# Minibinder substitutions against a bacterial Fido domain-containing protein

The target is a bacterial Fido domain-containing protein.

Target sequence: MSLHYLTVQDILWLNLQLMKKVEDFRYADLEEATYYQYGYGSSTNLLPQAARFLTGFAKVKPFAAGNDATALIACLAFLKINGVDLAIEDAAAWFHQIKSGEHEALDAIEKAAKESHDDHHGLTPDIRATMGEFLVKYENLELETASAA

Starting binder sequence: SKLKREFKATLMEIKNKLARIFGFNKKQQQKLENVIDKLVAKVTEETIGELTAELLDAIEAVKAEKDRQ

Computed backbone of the complex, before any changes:
């Protein structure tokens, strides 16, 4: 069973929506960050791949700004287009606990994971619509401010 | 208008960065500039995201055509 993946263009689009301007980026780093979605070997394993994507993206930081918000929303979209929602009450705190090392990324994702109730009517999910929904949901997300609790 | 000038500058910056990376020739870049002009002509504050996505799709289509050659 193959997974649906975000492209470099999808992630670039996402950062543009978050920042409302063109951030400088290093294309090789953006490709590397995007590649963390892909599994190792001949089989797919969605939640470990999402954990690697989330943490790998946040470490690579391909954009001049907005990397944490881009990484989180991209990871949520990647999971959603593959049939998984995360039940998270405080996304900033949740992601901070992963970045600080307080929580291991895979464990945190596994605990939050819920089967998505979205119906698919085609082979390809609407990736931009999915990211758009998360952009609205998290429009006030403050991942990189000094005052984050 | 100010919105149209800023949006055009944004789309041109995206196109210029990706065209350099993908090695687009002059004809391919002109095709994308024509797309940009059409998108800029119809932009509103509410459509910035959708129209930006249309440019990125057009760039991907040009890349796909180039790769088939």
């Amino acid at each position: 069973m193959s997974l649906h993946y975000l492209t470099v263009q999808d992630i670039l689009w996402l950062n543009l929506q978050l920042m409302k301007k063109v951030e400088d980026f290093r294309y090789a780093d953006l490709e590397e960050a995007t590649y963390y979605q892909y599994g190792y070997g001949s089989s797919t394993n969605l939640l470990p791949q999402a954990a690697r994507f989330l943490t790998g993206f946040a470490k690579v930081k391909p954009f001049a700004a907005g990397n944490d918000a881009t990484a989180l929303i991209a990871c949520l979209a990647f999971l959603k287009i593959n049939g998984v929602d995360l039940a998270i009450e405080d996304a900033a705190a949740w992601f901070h606990q992963i970045k600080s090392g307080e929580h291991e990324a895979l464990d945190a994702i596994e605990k939050a994971a819920k089967e998505s109730h979205d119906d698919h009517h085609g082979l390809t999910p609407d990736i931009r619509a999915t990211m758009g929904e998360f952009l609205v949901k998290y429009e006030n997300l403050e991942l990189e401010t000094a005052s984050a609790a | 208008s100010k919105l149209k000038r800023e949006f055009k500058a944004t789309l041109m910056e995206i196109k210029n960065k990706l065209a350099r990376i993908f090695g687009f020739n002059k004809k391919q870049q002109q095709k994308l500039e024509n797309v940009i002009d059409k998108l800029v002509a119809k932009v509103t504050e509410e459509t910035i995201g959708e129209l930006t996505a249309e440019l990125l799709d057009a760039i991907e289509a040009v890349k796909a055509e180039k790769d088939r050659q």

All structures and binding effects here are computed estimates that only experiments could confirm.

## Step 1: K17A and F22Y

Both substitutions lie in the binder's first helix. K17 forms a salt bridge with the target's D24 and rests against its F25, while F22 contacts the target's Y27. The binder carrying both changes is predicted to underperform the starting design, which remains the current lead.

The variant has no reliable placement on the target. Alanine cannot make the salt bridge, and tyrosine adds a hydroxyl to a nonpolar contact, so either could be responsible.

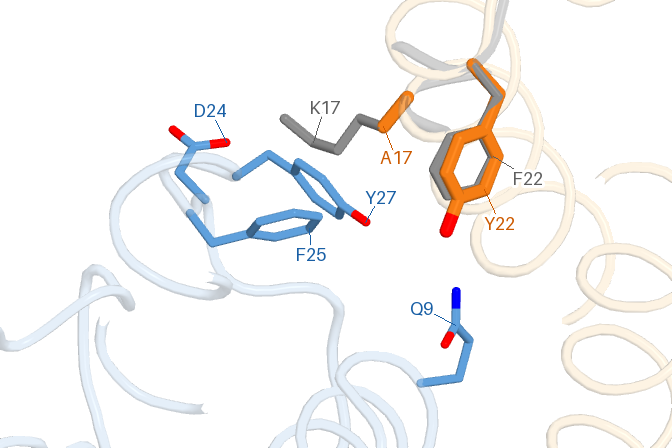
K17A and F22Y laid onto the earlier pose, with old side chains gray, new ones orange, and the target's Q9, D24, F25 and Y27 blue. Here and below, any dashes link polar atoms that lie close in one sampled model; some don't hold up in repeat predictions, and the text doesn't count them.

## Step 2: L56Y

L56, in the binder's third helix, lies against the target's W13. For mutant L56Y, predicted binding is diminished, and the current lead stays.

Its pose is too uncertain to assign contacts. A rigid, longer tyrosine may fit poorly where the flexible leucine sits.

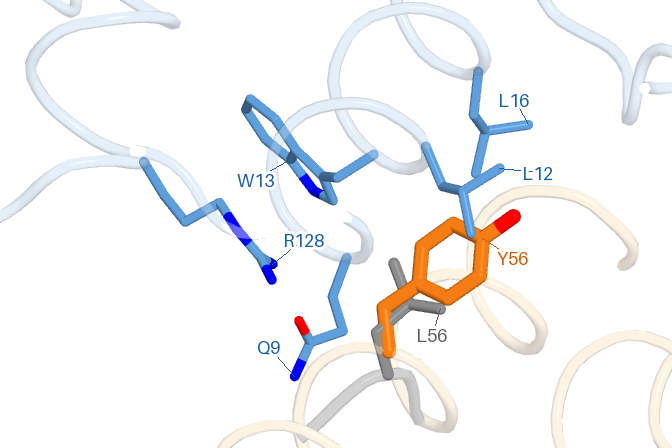
L56Y with the target's Q9, L12, W13, L16 and R128.

## Step 3: L56W

The same leucine, in contact with the target's W13, now becomes tryptophan. Swapping in L56W is expected to leave a weaker binder than the current lead, so leucine stays.

Again no dependable pose emerges. Taken with tyrosine, this suggests that the position has little room for an aromatic ring in this arrangement.

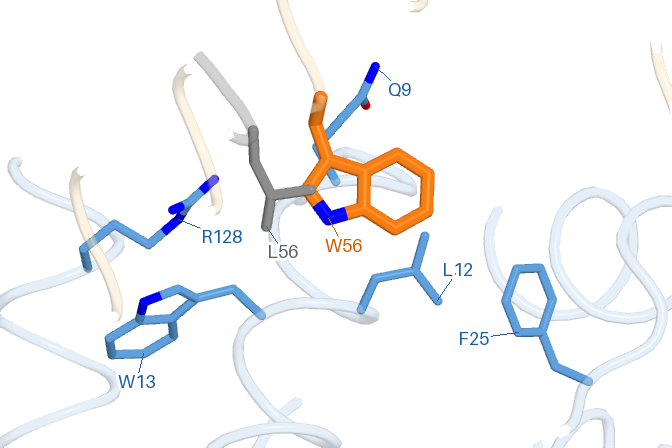
L56W with the target's Q9, L12, W13, F25 and R128.

## Step 4: T10S and D57E

T10, in the binder's first helix, only grazes the target's V22. D57, in the third, forms a salt bridge with the target's R128. The predicted outcome of T10S with D57E is a decline in binding, and neither is kept.

The variant's position on the target is unresolved. Serine drops a methyl group and glutamate extends the acid's reach, but this step cannot separate their effects.

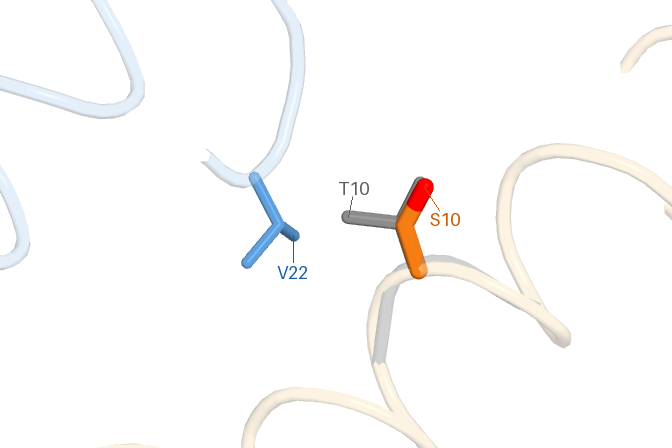
T10S laid onto the earlier pose beside the target's V22.

## Step 5: G49V

G49, in the binder's third helix, makes a backbone hydrogen bond to the target's W13. Predicted affinity for G49V is greatly improved, and this variant becomes the current lead.

V49 nestles against the target's L16 and K20, and the binder shifts. Its K17 gains a hydrogen bond to the backbone of the target's F25 and a contact with Y27, while its R20 hydrogen-bonds to that same tyrosine. Binder E13 and I14 lose the target's V22, and binder L18 loses Y27. Valine probably supplies a compact nonpolar anchor where glycine has no side chain, though the new pose may contribute too.

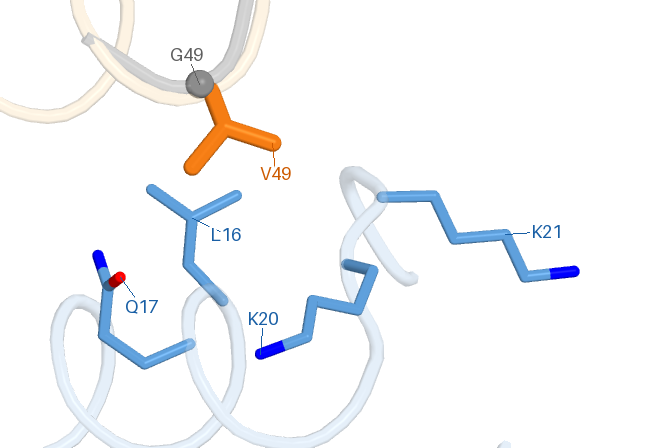
G49V with the target's L16, Q17, K20 and K21, the old binder laid onto the new pose.

## Step 6: L18V

In the shifted pose, L18 of the binder's first helix contacts the target's L12 and F25. The binder carrying L18V is predicted to fall far short of the current lead and is set aside.

No trustworthy pose is found. Valine is shorter and less suited to a helix, and it may fail to reach this hydrophobic pair.

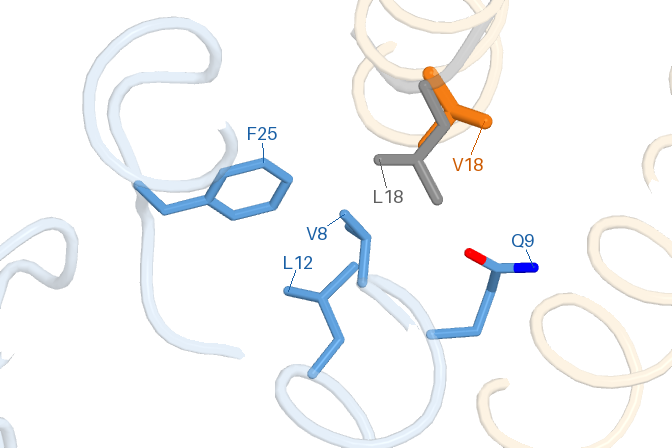
L18V laid onto the earlier pose with the target's V8, Q9, L12 and F25.

## Step 7: R20E

R20, in the binder's first helix, lies along the target's Y27 and hydrogen-bonds to it. For mutant R20E, modelled binding is sharply diminished, so arginine is retained.

E20 makes no lasting contact with the target. Binder I21 also loses the target's E31, and binder I59 loses its Q9. The shorter glutamate probably cannot reproduce arginine's hold on the ring, and its negative charge may be unwelcome near the target's E31.

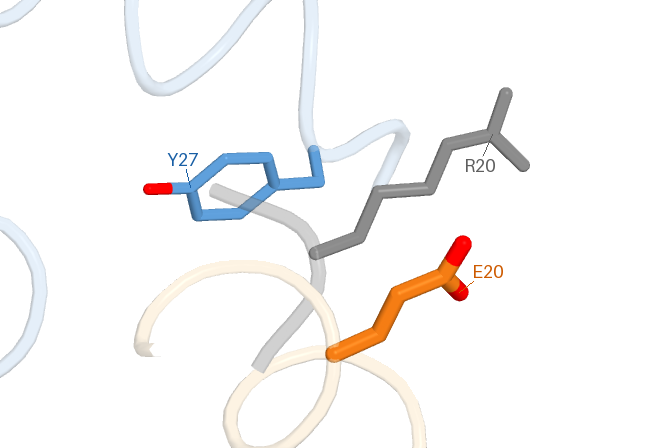
R20E beside the target's Y27.

## Step 8: D57M

The binder's D57 still forms its third-helix salt bridge with the target's R128. Swapping in D57M is expected to leave a much weaker binder, and the current lead is unchanged.

Methionine only brushes the target's R128. An uncharged side chain cannot pair with arginine as aspartate does, which likely accounts for the loss.

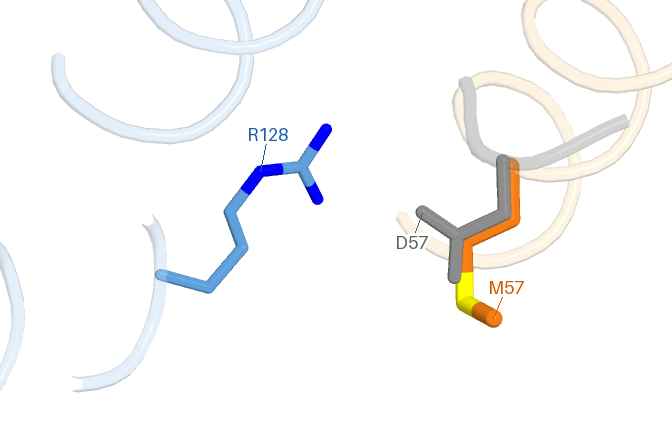
D57M beside the target's R128.

## Step 9: V49I

V49, in the binder's third helix, sits against the target's L16 and K20, and V49I adds one carbon. The computed outcome is a steep decline in binding, so valine stays.

I49 keeps both contacts and also reaches the target's K21, while binder I59 loses the target's Q9. These contacts hardly explain so large a drop. The extra bulk may nudge the helix out of its best seating.

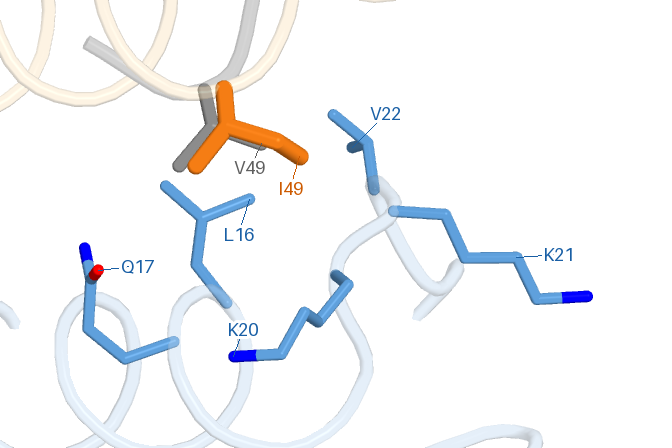
V49I with the target's L16, Q17, K20, K21 and V22.

## Step 10: V49A

V49A trims the same binder valine, which contacts the target's L16 and K20, to a methyl group. Predicted affinity is severely compromised, and the current lead stands.

The variant has no well-defined pose. With glycine, alanine and isoleucine all far behind valine, the site appears to demand a nonpolar side chain of closely matched size.

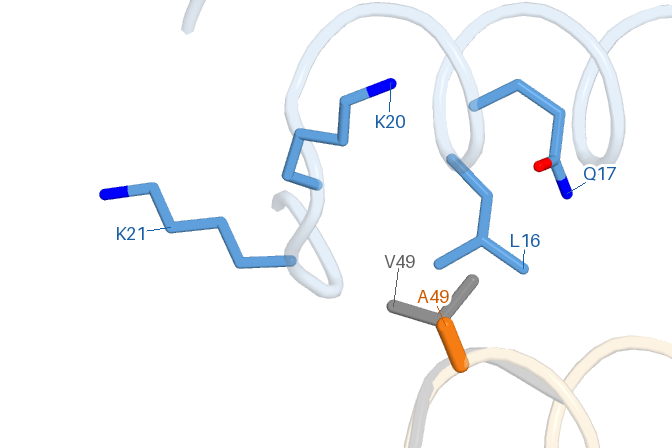
V49A laid onto the earlier pose with the target's L16, Q17, K20 and K21.

## Step 11: F22A and E60V

F22, in the binder's first helix, now contacts the target's V8 and Q9. E60, in the third, touches the target's Q9 and forms a salt bridge with its R128, but also lies near the like charge of its D10. The binder carrying F22A and E60V is predicted to trail the current lead by a wide margin, and both are dropped.

It cannot be placed with confidence. Losing a ring and a salt bridge together may strip too much from this end of the interface, though neither loss is isolated.

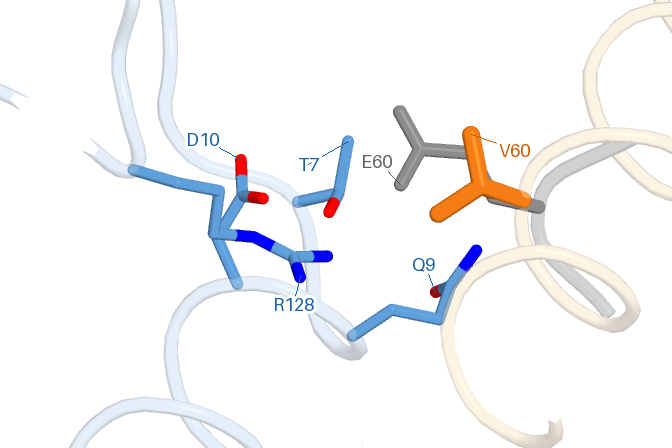
E60V laid onto the earlier pose with the target's T7, Q9, D10 and R128.

## Step 12: L18F

L18, in the binder's first helix, rests on the target's L12 and F25. For mutant L18F, predicted binding is enhanced, making it the current lead.

F18 keeps both partners. Binder I14 regains the target's V22, binder F22 regains its Y27, and binder E13 no longer sits close to the like charge of its D24. Contacts from binder T10 to the target's V22 and from binder K17 to its Y27 disappear. The ring plausibly fills the hydrophobic patch more completely and helps the helix settle.

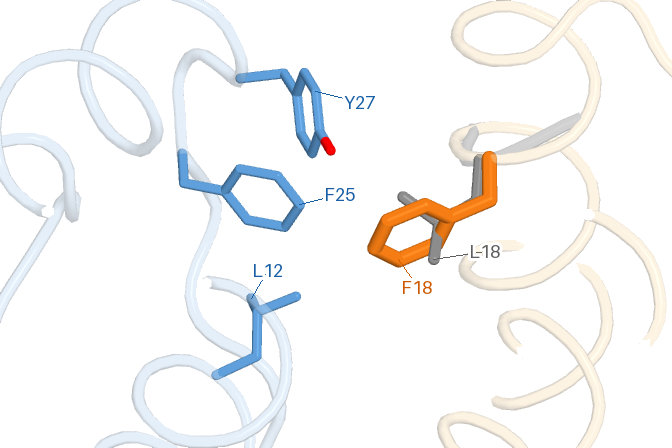
L18F with the target's L12, F25 and Y27, the old binder laid onto the new pose.

## Step 13: D57E

The binder's D57, salt-bridged to the target's R128 from the third helix, becomes glutamate, this time alone. Swapping in D57E is expected to weaken binding relative to the current lead, so aspartate stays.

E57 still forms the salt bridge, so the contacts do not explain the decline. The shorter, less flexible aspartate may simply hold the charge in a better position.

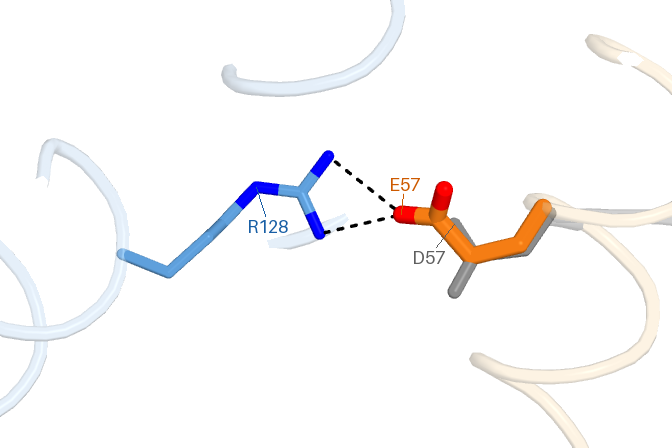
D57E beside the target's R128.

## Step 14: K38E and E60F

K38, in the binder's second helix, has no persistent target contact. E60, in the third, now touches only the target's Q9. The predicted outcome of K38E with E60F is an improvement in binding, and both carry forward in the current lead.

F60 spreads over the target's V8, Q9 and L12, and binder D57 gains a hydrogen bond to that Q9. E38 makes no regular contact either. The ring's added nonpolar coverage is a plausible reason, but the charge reversal could also matter, and the gain belongs to the pair.

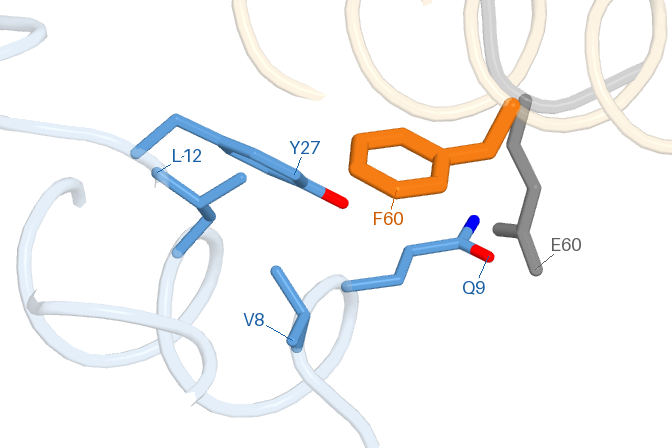
E60F with the target's V8, Q9, L12 and Y27.

## Step 15: K17W and F18W

In the binder's first helix, K17 forms a salt bridge with the target's D24, hydrogen-bonds to the backbone of its F25 and lies against that residue. F18 contacts the target's L12, F25 and Y27. Predicted affinity for K17W with F18W is heavily compromised, and neither is adopted.

W17 still touches the target's F25 but loses both polar interactions, while W18 keeps the same partners. The missing lysine interactions are a likely cause, although crowding by the larger ring at position 18 cannot be excluded.

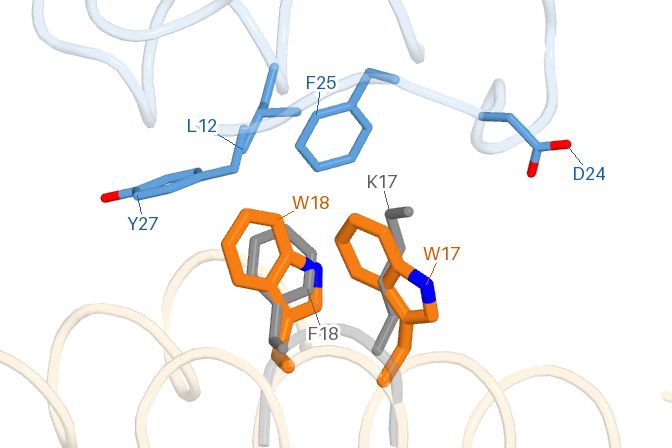
K17W and F18W with the target's L12, D24, F25 and Y27.

## Step 16: F18M and F22V

These two first-helix phenylalanines of the binder share the target's Y27, and F18 also reaches its L12 and F25. The binder carrying F18M and F22V is predicted to roughly match the current lead, which stays in place.

M18 holds the target's F25 and Y27 but not L12, and V22 of the binder has no sustained contact. Neither ring therefore seems essential in this design. Methionine may be long and adaptable enough to stand in, though the two effects could offset each other.

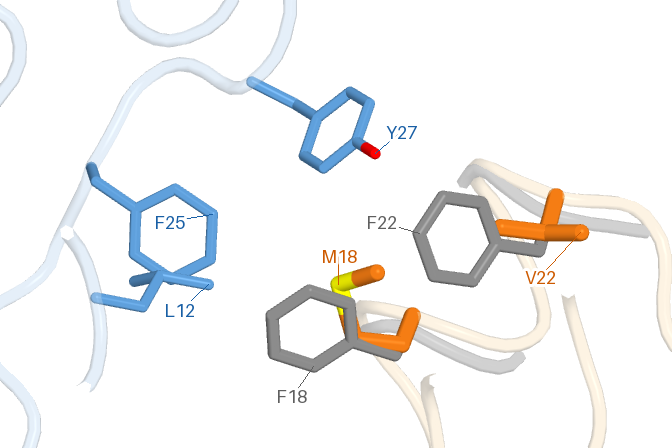
F18M and F22V with the target's L12, F25 and Y27.

## Step 17: I14Q

I14, in the binder's first helix, leans on the target's V22. For mutant I14Q, computed binding is diminished, and isoleucine is kept.

Q14 still reaches that valine. Its polar amide is probably a poorer partner for a purely hydrocarbon side chain.

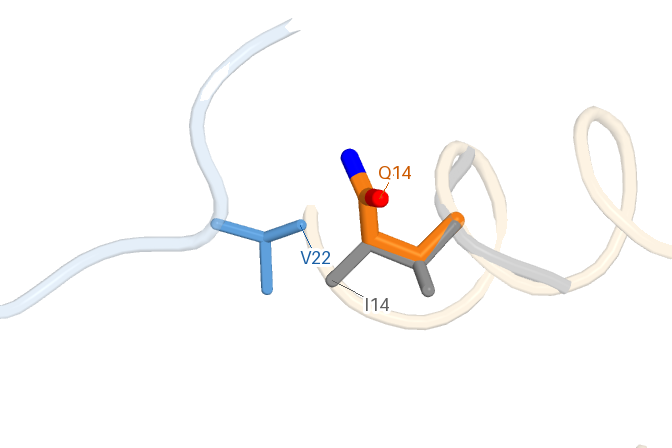
I14Q beside the target's V22.

## Step 18: I14V

I14V shortens the same binder isoleucine, which contacts the target's V22, by one carbon. Swapping it in is expected to leave an about equally good binder, and the current lead is retained.

V14 maintains the contact. Alongside glutamine, this suggests that nonpolar character matters more here than exact length.

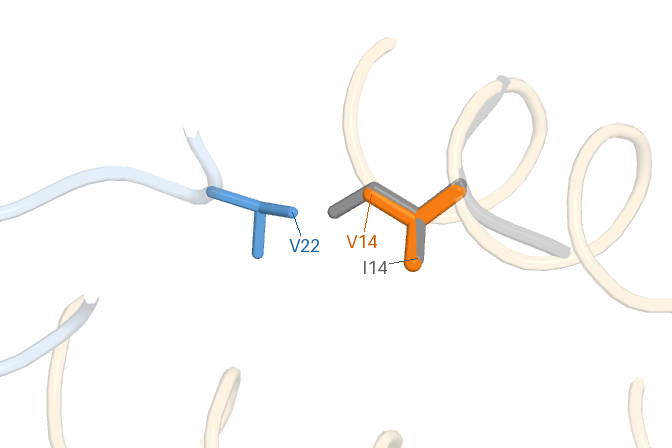
I14V beside the target's V22.

## Step 19: L56T and F60A

In the binder's third helix, L56 now only skims the target's L12, L16 and V22, while F60 covers its V8, Q9 and L12. The modelled outcome of L56T with F60A is a large decline in binding, so neither is kept.

No reliable pose remains. Alanine removes the ring's broad contact, and threonine is smaller, more polar and less helix-friendly than leucine. Either or both may be responsible.

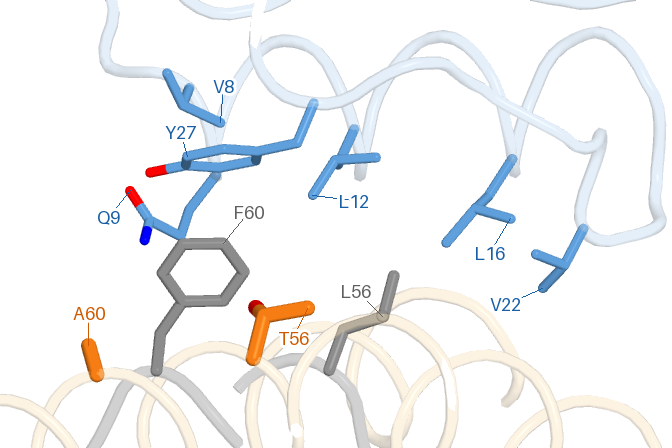
L56T and F60A with the target's V8, Q9, L12, L16, V22 and Y27.

## The final design

The best design overall comes from step 14 and carries L18F, K38E, G49V and E60F. It is predicted to bind far better than the starting design, with a confidently modelled interface.

Final binder sequence: SKLKREFKATLMEIKNKFARIFGFNKKQQQKLENVIDELVAKVTEETIVELTAELLDAIFAVKAEKDRQ

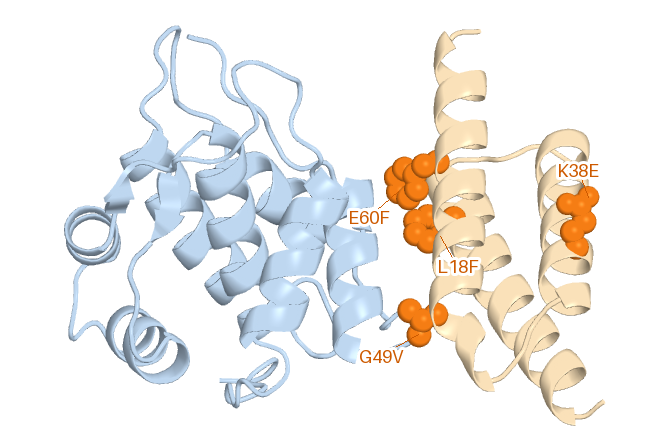
The final complex, with the target pale blue, the binder pale orange and the side chains that differ from the start as orange spheres.

## What the target wants from a binder

The predictions favor a largely nonpolar face on the binder's first and third helices, held by two salt bridges.

On the first helix, they favor a small or medium aliphatic residue at 14 for the target's V22, and lysine at 17 for its D24 and the backbone of F25. Position 18 needs a hydrophobic side chain with reach, such as phenylalanine, for the target's L12, F25 and Y27. Binder I21 and F22 extend the cover over Y27, though F22 appears replaceable alongside M18. Arginine is preferred to glutamate at 20, although it is not among the final design's main contacts.

On the third helix, they favor valine specifically at 49, against the target's L16 and K20, with binder T52 also meeting L16. Aspartate at 57 serves the target's R128 and Q9. Phenylalanine at 60, introduced together with K38E, covers the target's V8, Q9 and L12.

The predictions argue against resizing 49, lengthening or neutralizing 57, shortening 18 to valine and placing glutamine at 14. Aromatic rings at 56 fare poorly in the starting design. Replacing K17 or F60 also warrants caution, though both are replaced only in paired substitutions.